# Shaping a nanobody against a bacterial ubiquitin-like domain

The target is a bacterial ubiquitin-like domain-containing protein, or possibly one domain of it. Its site combines an exposed strand with the face of a neighboring helix.

Target sequence: MGKVRVTIMDTTGSKSQEASLPDDAPVRRIVAKLVQMMSLPTTGPDGQPMSYKFHHKASGTQLTDEQTLADANVQDGDVLRLQPEITAGRAIG

Starting nanobody: QVQLQESGGGLVQPGGSLRLSCAASGFTFSGYEMSWVRQAPGEGREWVSFIDAGGTSTYYADSVKGRFTIARDNVKNTLYLLMDSLKSDDTAVYYCAKVDRIDDILLFRYWGQGTQVTVSS

Here is the predicted structure of the unmutated complex.
């Protein structure tokens, strides 16, 4: 039970921030606080609510909201990308 | 705007000592936790040390425990890293970082330009 040191990346990959995150908290709680701390938009282009998910670069997987970082085997030095999800499931490609 | 300027790096022999300084402006320095982070050539950033706003709680990475001391002067708005018993593995650019915290989550959003420390035999 402890902390993990990671790099947080935005979706563009142009900005990164170093972070120390609890390894035993649900991802949804960590993401919610990061959205607040980083002042990330919570409304998409259509005015729909927007949420964020962690993408774990080393494993290539998106973490579920209920996982902990320990569950996902996130290691010190790993990269977590914050991927926005626009509600209603529309893909923009 | 937050500004951080590191200084005090240089070339030193193994076993030597250096004192790094970081001048802070653009925020209420005494209200924020501060950290030192380093980056060796070809490697990612490595967290080194952290100090609370009042200067009473300090933490160190295992790789530097017992050799490095973090300190702050809230009158002069200056953060310090006192480095003793330096090893070649300590060669890196050292950055001063302002810590943003909510609960047990820390972000290191603001950095200086860094100061080079080279430990060479």
């Amino acid at each position: 039970m402890g902390k993990v040191r990671v790099t947080i990346m935005d979706t563009t990959g142009s900005k990164s921030q170093e972070a120390s995150l609890p390894d035993d908290a649900p991802v949804r709680r960590i993401v919610a606080k990061l959205v607040q701390m980083m002042s990330l938009p919570t409304t998409g282009p259509d005015g729909q609510p927007m949420s964020y998910k962690f993408h774990h670069k080393a494993s290539g997987t998106q973490l579920t909201d209920e996982q902990t970082l320990a569950d996902a085997n996130v290691q010190d030095g790993d990269v977590l990308r914050l991927q926005p999800e626009i509600t209603a499931g529309r893909a923009i490609g | 705007q937050v500004q951080l300027q590191e200084s005090g790096g240089g070339l030193v022999q193994p076993g030597g000592s250096l004192r790094l300084s970081c001048a802070a402006s653009g925020f209420t320095f005494s209200g924020y936790e501060m950290s030192w982070v380093r980056q060796a050539p070809g490697e990612g950033r490595e967290w080194v040390s952290f100090i609370d706003a009042g200067g009473t709680s300090t933490y160190y990475a295992d790789s530097v425990k017992g050799r490095f001391t973090i300190a702050r002067d809230n009158v002069k708005n200056t953060l310090y890293l006192l480095m003793d018993s330096l090893k070649s593995d300590d060669t890196a650019v050292y950055y001063c970082a302002k810590v943003d915290r909510i609960d047990d989550i820390l972000l290191f959003r603001y950095w200086g330009q860094g100061t080079q420390v080279t430990v060479s035999s």

Numbering runs sequentially along each chain rather than by an antibody scheme. The binder's CDR3 loop pairs with the target strand at Glu18 and Ser20 and reaches the target helix around Lys33 and Met37.

Each trial makes one or more swaps in the template, the best binder so far. All structures and outcomes here are computed predictions about the interface, not measurements.

## CDR3 across the strand and helix

Trial 1. What does I105F do in the middle of CDR3?

Prediction: Computed binding goes down sharply. Binder Ile105 nestles among target Leu21, Pro22, Ile30, Lys33 and Met37, whereas the variant cannot be placed reliably. The aromatic ring is probably too bulky for this pocket.

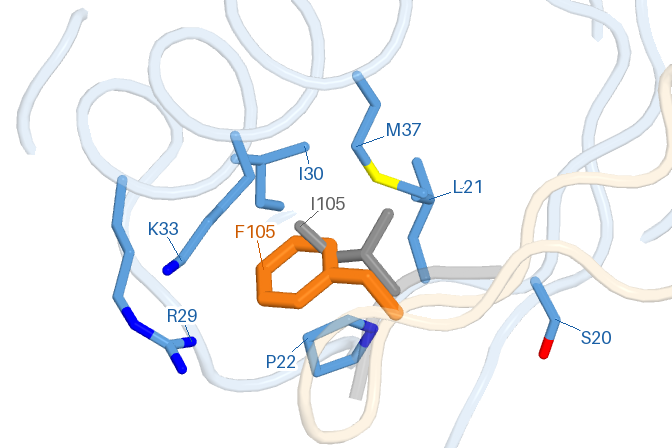
I105F near target Leu21, Ile30 and Met37, with the old side chain gray, the new one orange and target residues blue. In every panel, a dashed line is a polar contact in that particular model; the text counts only contacts that most of the models share.

Trial 2. How does R109W fare near the loop's end?

Prediction: The modelled interaction is about unchanged, and the template stays. Tryptophan keeps arginine's contact with target Gln17 but loses its hydrogen bond to the target Met37 backbone. New contacts, including a salt bridge from binder Asp104 to target Arg29, may compensate.

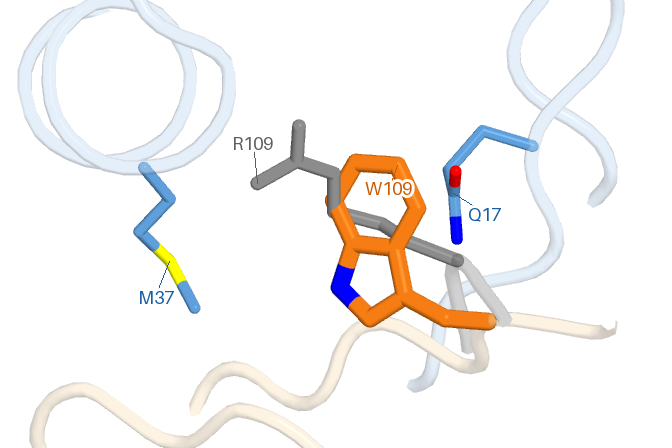
R109W beside target Gln17 and Met37.

Trial 3. What follows from R101I, which removes a positive charge?

Prediction: A large predicted loss. Binder Arg101 lies near the like-charged target Lys3, so removing it might seem helpful, yet the variant has no dependable docking position. The contacts do not explain this.

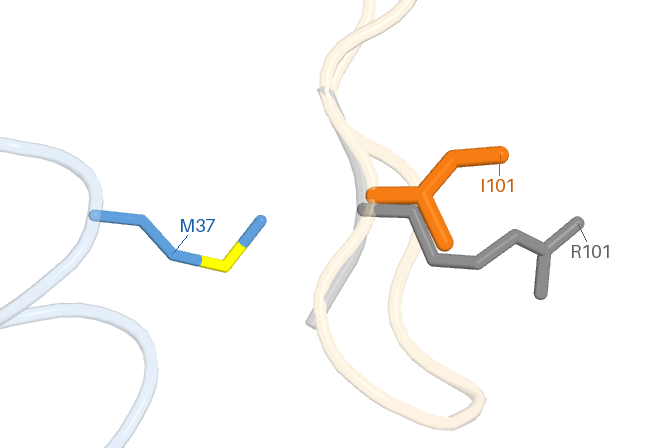
R101I with target Met37.

Trial 4. What if I105N and F108Q make two CDR3 positions polar?

Prediction: The modelled interaction gets much weaker. Binder Ile105 fills the hydrophobic pocket and Phe108 lies against target Glu18; with both replaced, no clear arrangement emerges. Lost hydrophobic packing is a plausible cause, though neither swap is isolated.

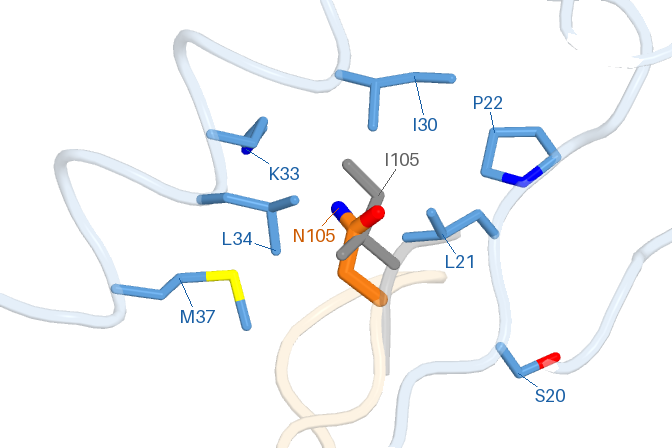
I105N among target Leu21, Ile30, Leu34 and Met37.

## The helix-facing side of CDR3

Trial 5. Does I102L, which moves a side-chain branch, matter?

Prediction: Computed binding goes up, and I102L enters the template. Leucine touches the same target residues as isoleucine: Lys33, Gln36 and Met37. Binder Asp103 now also rests against target Lys33, binder Asp104 gains a salt bridge to it, and binder Arg101 no longer sits near target Lys3. The loop may settle into a better fit.

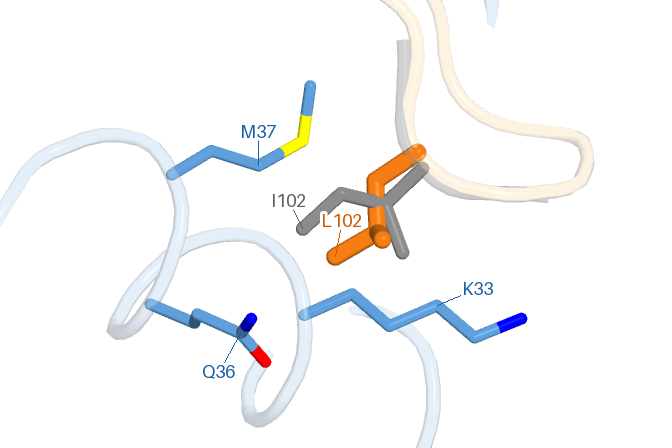
I102L against target Lys33, Gln36 and Met37.

Trial 6. What comes of pairing D100N with L107V?

Prediction: The pair is computed to be unfavorable. Binder position 100 only grazes target Met37 either way. Binder Leu107 reaches target Ala19, Leu34, Met37 and Met38, while valine meets just Gln17 and Met37. Shorter reach may matter, as may the lost charge.

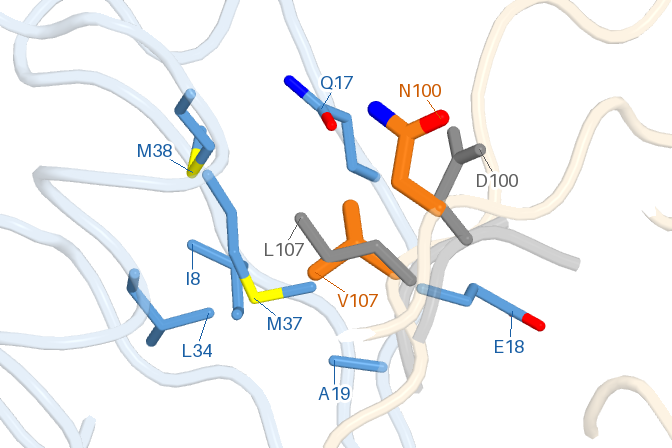
L107V and D100N near target Gln17, Leu34, Met37 and Met38.

Trial 7. How does the binder respond to I105D with R109N?

Prediction: Computed binding falls steeply, and the variant's placement is uncertain. Burying a charge in binder Ile105's pocket is probably costly. Replacing binder Arg109, which hydrogen-bonds to the target Met37 backbone, may contribute.

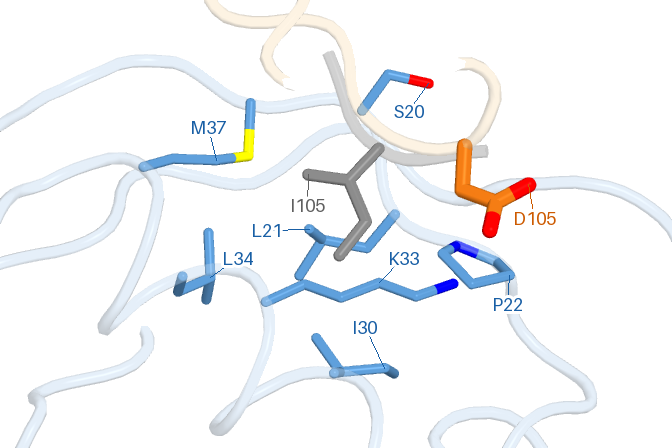
I105D, overlaid on the earlier design's pose, near target Leu21, Ile30 and Met37.

Trial 8. What does D100S do alone?

Prediction: The modelled interaction gets weaker. Serine, like aspartate, hardly meets target Met37, but binder Leu107 loses contact with target Leu34, and binder Trp111 with target Glu18. The aspartate may support the loop's shape.

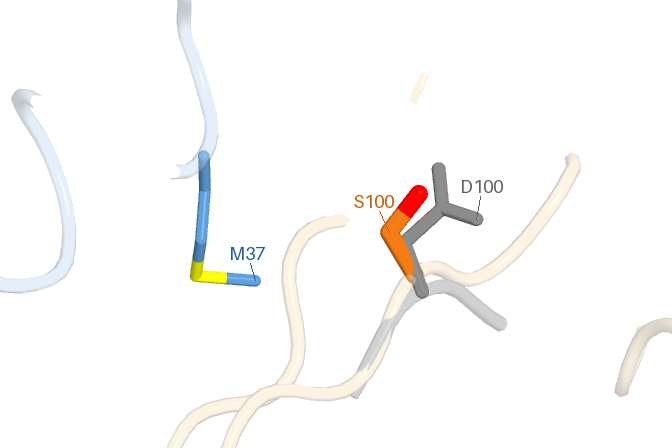
D100S beside target Met37.

Trial 9. What about the adjacent swaps D104M and I105S?

Prediction: They bring a large predicted loss, with no trustworthy pose. Methionine cannot reproduce binder Asp104's salt bridge to target Lys33, and serine offers little to the hydrophobic pocket. Either could contribute.

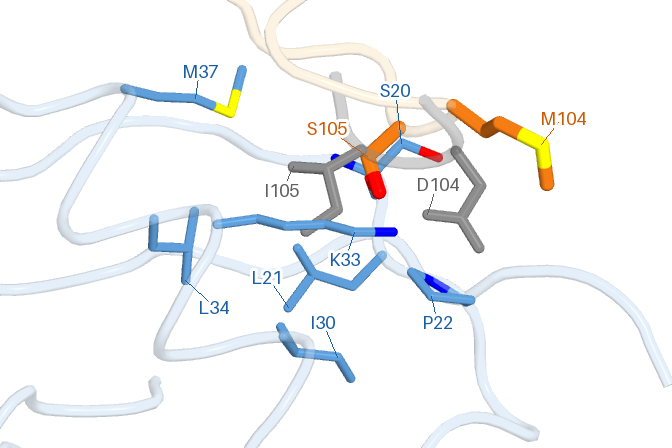
D104M and I105S, overlaid on the earlier design's pose, near target Pro22, Ile30 and Lys33.

Trial 10. Where do D103E and I105V lead?

Prediction: Computed binding holds roughly level, so neither is kept. Glutamate preserves the salt bridge to target Lys33. Valine stays in the pocket, trading target Ile30 for Leu34, which suggests that a smaller hydrophobic residue fits.

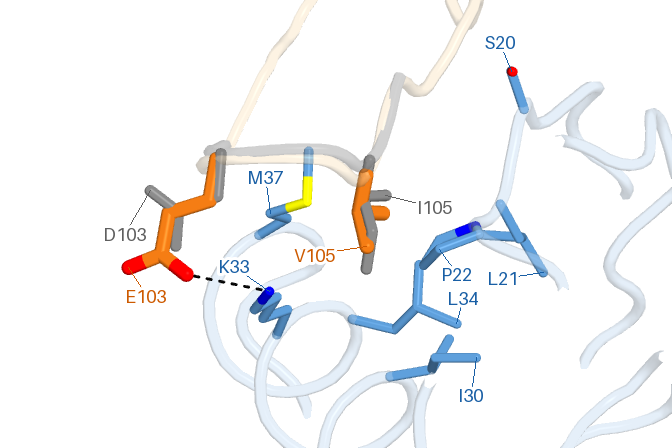
I105V and D103E near target Leu21, Lys33, Leu34 and Met37.

## The strand edge and the framework

Trial 11. What happens with E33Y in CDR1 and F108V in CDR3?

Prediction: The modelled interaction gets stronger, and both swaps join the template. Binder position 33 makes no lasting target contact before or after. Binder Val108 keeps the backbone pairing with target Glu18, gives up target Ala19 and adds a backbone hydrogen bond to target Gln17. In the binder framework, Arg45 gains hydrogen bonds to target Ser16, and Trp47 meets target Ala19. The smaller valine may let the framework approach, though E33Y could share the credit.

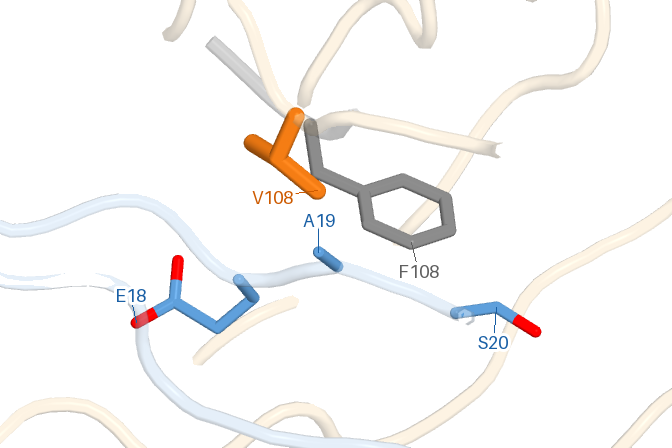
F108V beside target Glu18, Ala19 and Ser20.

Trial 12. What does V108Y do at the same spot?

Prediction: It is computed to be strongly unfavorable. Tyrosine retains the backbone pairing with target Glu18 but loses the bond to target Gln17. Binder Arg45 loses its hydrogen bonds to target Ser16 and its salt bridge to target Glu18, consistent with a ring holding the framework away.

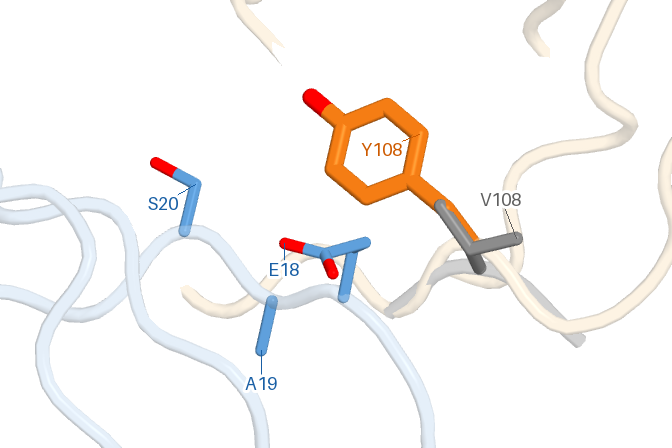
V108Y beside target Glu18, Ala19 and Ser20.

Trial 13. And if D104T accompanies V108Y?

Prediction: Computed binding drops far below the template's. Binder Thr104 exchanges contacts with target Pro22 and Lys33 for a backbone hydrogen bond to target Lys3, and binder Arg45 again lets go of target Ser16. V108Y alone could account for the result.

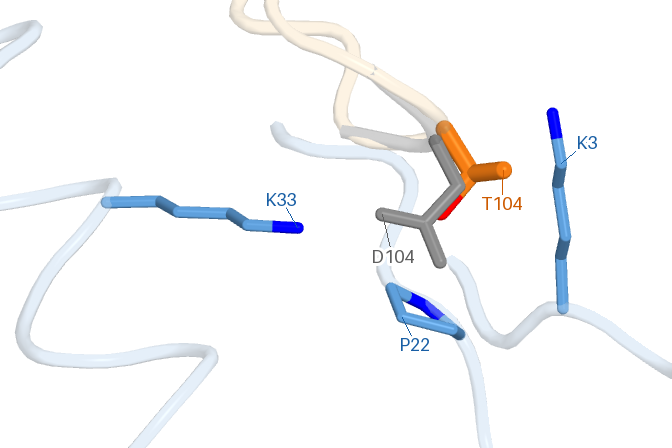
D104T near target Lys3, Pro22 and Lys33.

## The hydrophobic groove and its rim

Trial 14. How does L107H fare between strand and helix?

Prediction: The modelled interaction gets far weaker. Histidine hydrogen-bonds to target Gln17 but gives up leucine's contacts with target Leu34 and Met38, and binder Arg45 loses its polar links to the strand. A polar ring seems poorly suited to this greasy patch.

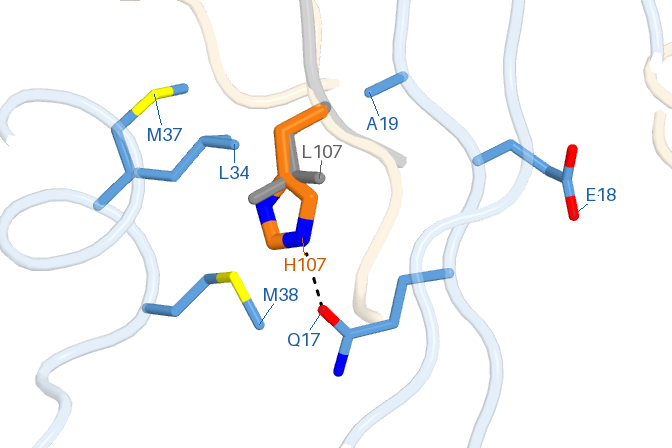
L107H among target Gln17, Leu34, Met37 and Met38.

Trial 15. What results from D103E plus the charge reversal D104R?

Prediction: Computed binding is essentially unchanged, and the template stands. Binder Glu103 maintains the salt bridge to target Lys33. Position 104 still touches target Pro22 but switches its salt bridge from target Lys33 to Asp24, apparently an even exchange.

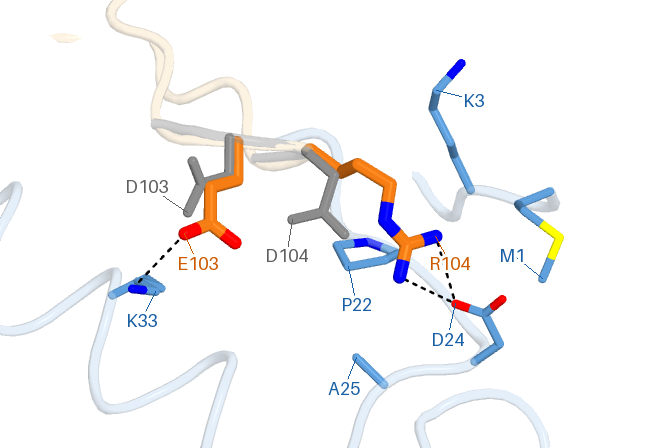
D104R and D103E near target Pro22, Asp24 and Lys33.

Trial 16. What is the effect of D104Y with I105T?

Prediction: A large predicted loss, with no reliable placement on the target. Tyrosine removes a charge that pairs with target Lys33, while threonine brings a hydroxyl to the pocket. Since similarly sized valine fits there, polarity is a plausible but unisolated cause.

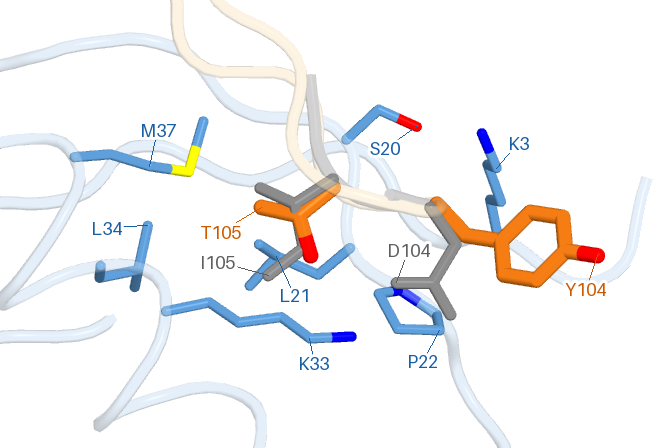
I105T and D104Y near target Leu21, Pro22, Lys33 and Met37.

Trial 17. How do D103N and L107Y act together?

Prediction: Computed binding goes down markedly. Binder Asn103 touches target Lys33 without the former salt bridge, binder Tyr107 loses target Leu34, and binder Val108 loses its bond to target Gln17. Both lost charge and added bulk may matter.

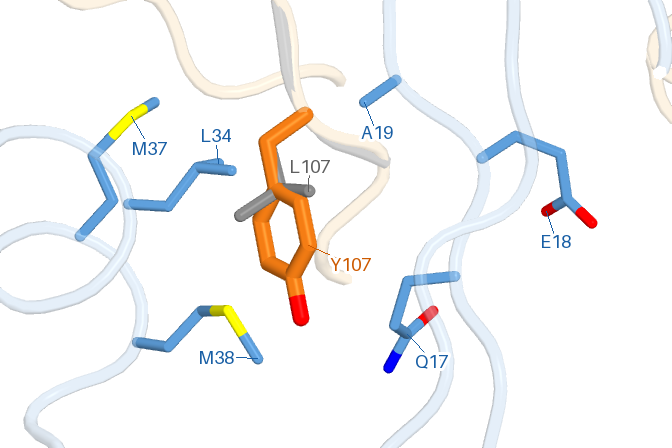
L107Y among target Gln17, Leu34, Met37 and Met38.

Trial 18. What if I105V is combined with R109S?

Prediction: A predicted gain, and both swaps are kept. Binder Val105 holds target Leu21, Lys33 and Met37 but loses Ile30. Binder Ser109 gives up the bond to the target Met37 backbone and only brushes target Gln17, while binder Trp111 gains a hydrogen bond to target Glu18. Smaller side chains may permit this adjustment, but neither swap can be credited alone.

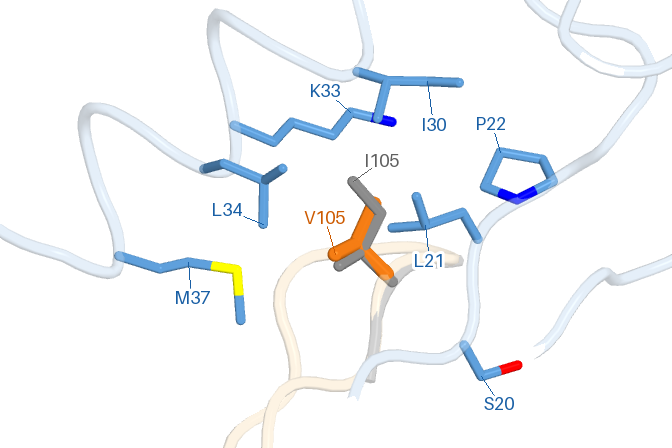
I105V among target Leu21, Ile30, Lys33 and Met37.

## The whole interface

The best design comes from trial 18 and carries E33Y, I102L, I105V, F108V and R109S. Its interface is confidently modelled, and its predicted binding is far stronger than the starting nanobody's.

Final nanobody: QVQLQESGGGLVQPGGSLRLSCAASGFTFSGYYMSWVRQAPGEGREWVSFIDAGGTSTYYADSVKGRFTIARDNVKNTLYLLMDSLKSDDTAVYYCAKVDRLDDVLLVSYWGQGTQVTVSS

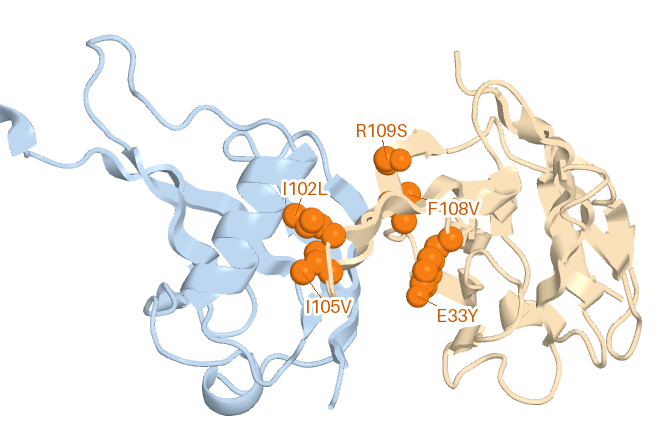
The final complex, with the target pale blue, the binder pale orange and side chains that differ from the start as orange spheres.

The predictions favor a binder whose backbone at positions 106 and 108 pairs with target Ser20 and Glu18, while aliphatic side chains cover the helix and groove: leucine at 102 and 107, and valine or isoleucine at 105. They also favor compact valine at binder position 108, with framework Arg45 reaching target Ser16 and Glu18.

At the rim, either acidic residue at binder position 103 pairs with target Lys33, and binder positions 104 and 109 accept some variety. The predictions support keeping binder Asp100 and Arg101 despite their sparse contacts. They disfavor phenylalanine at 105, tyrosine at 108 and histidine at 107. On the less direct evidence of paired swaps, they also disfavor polar or charged residues at 105 and valine or tyrosine at 107.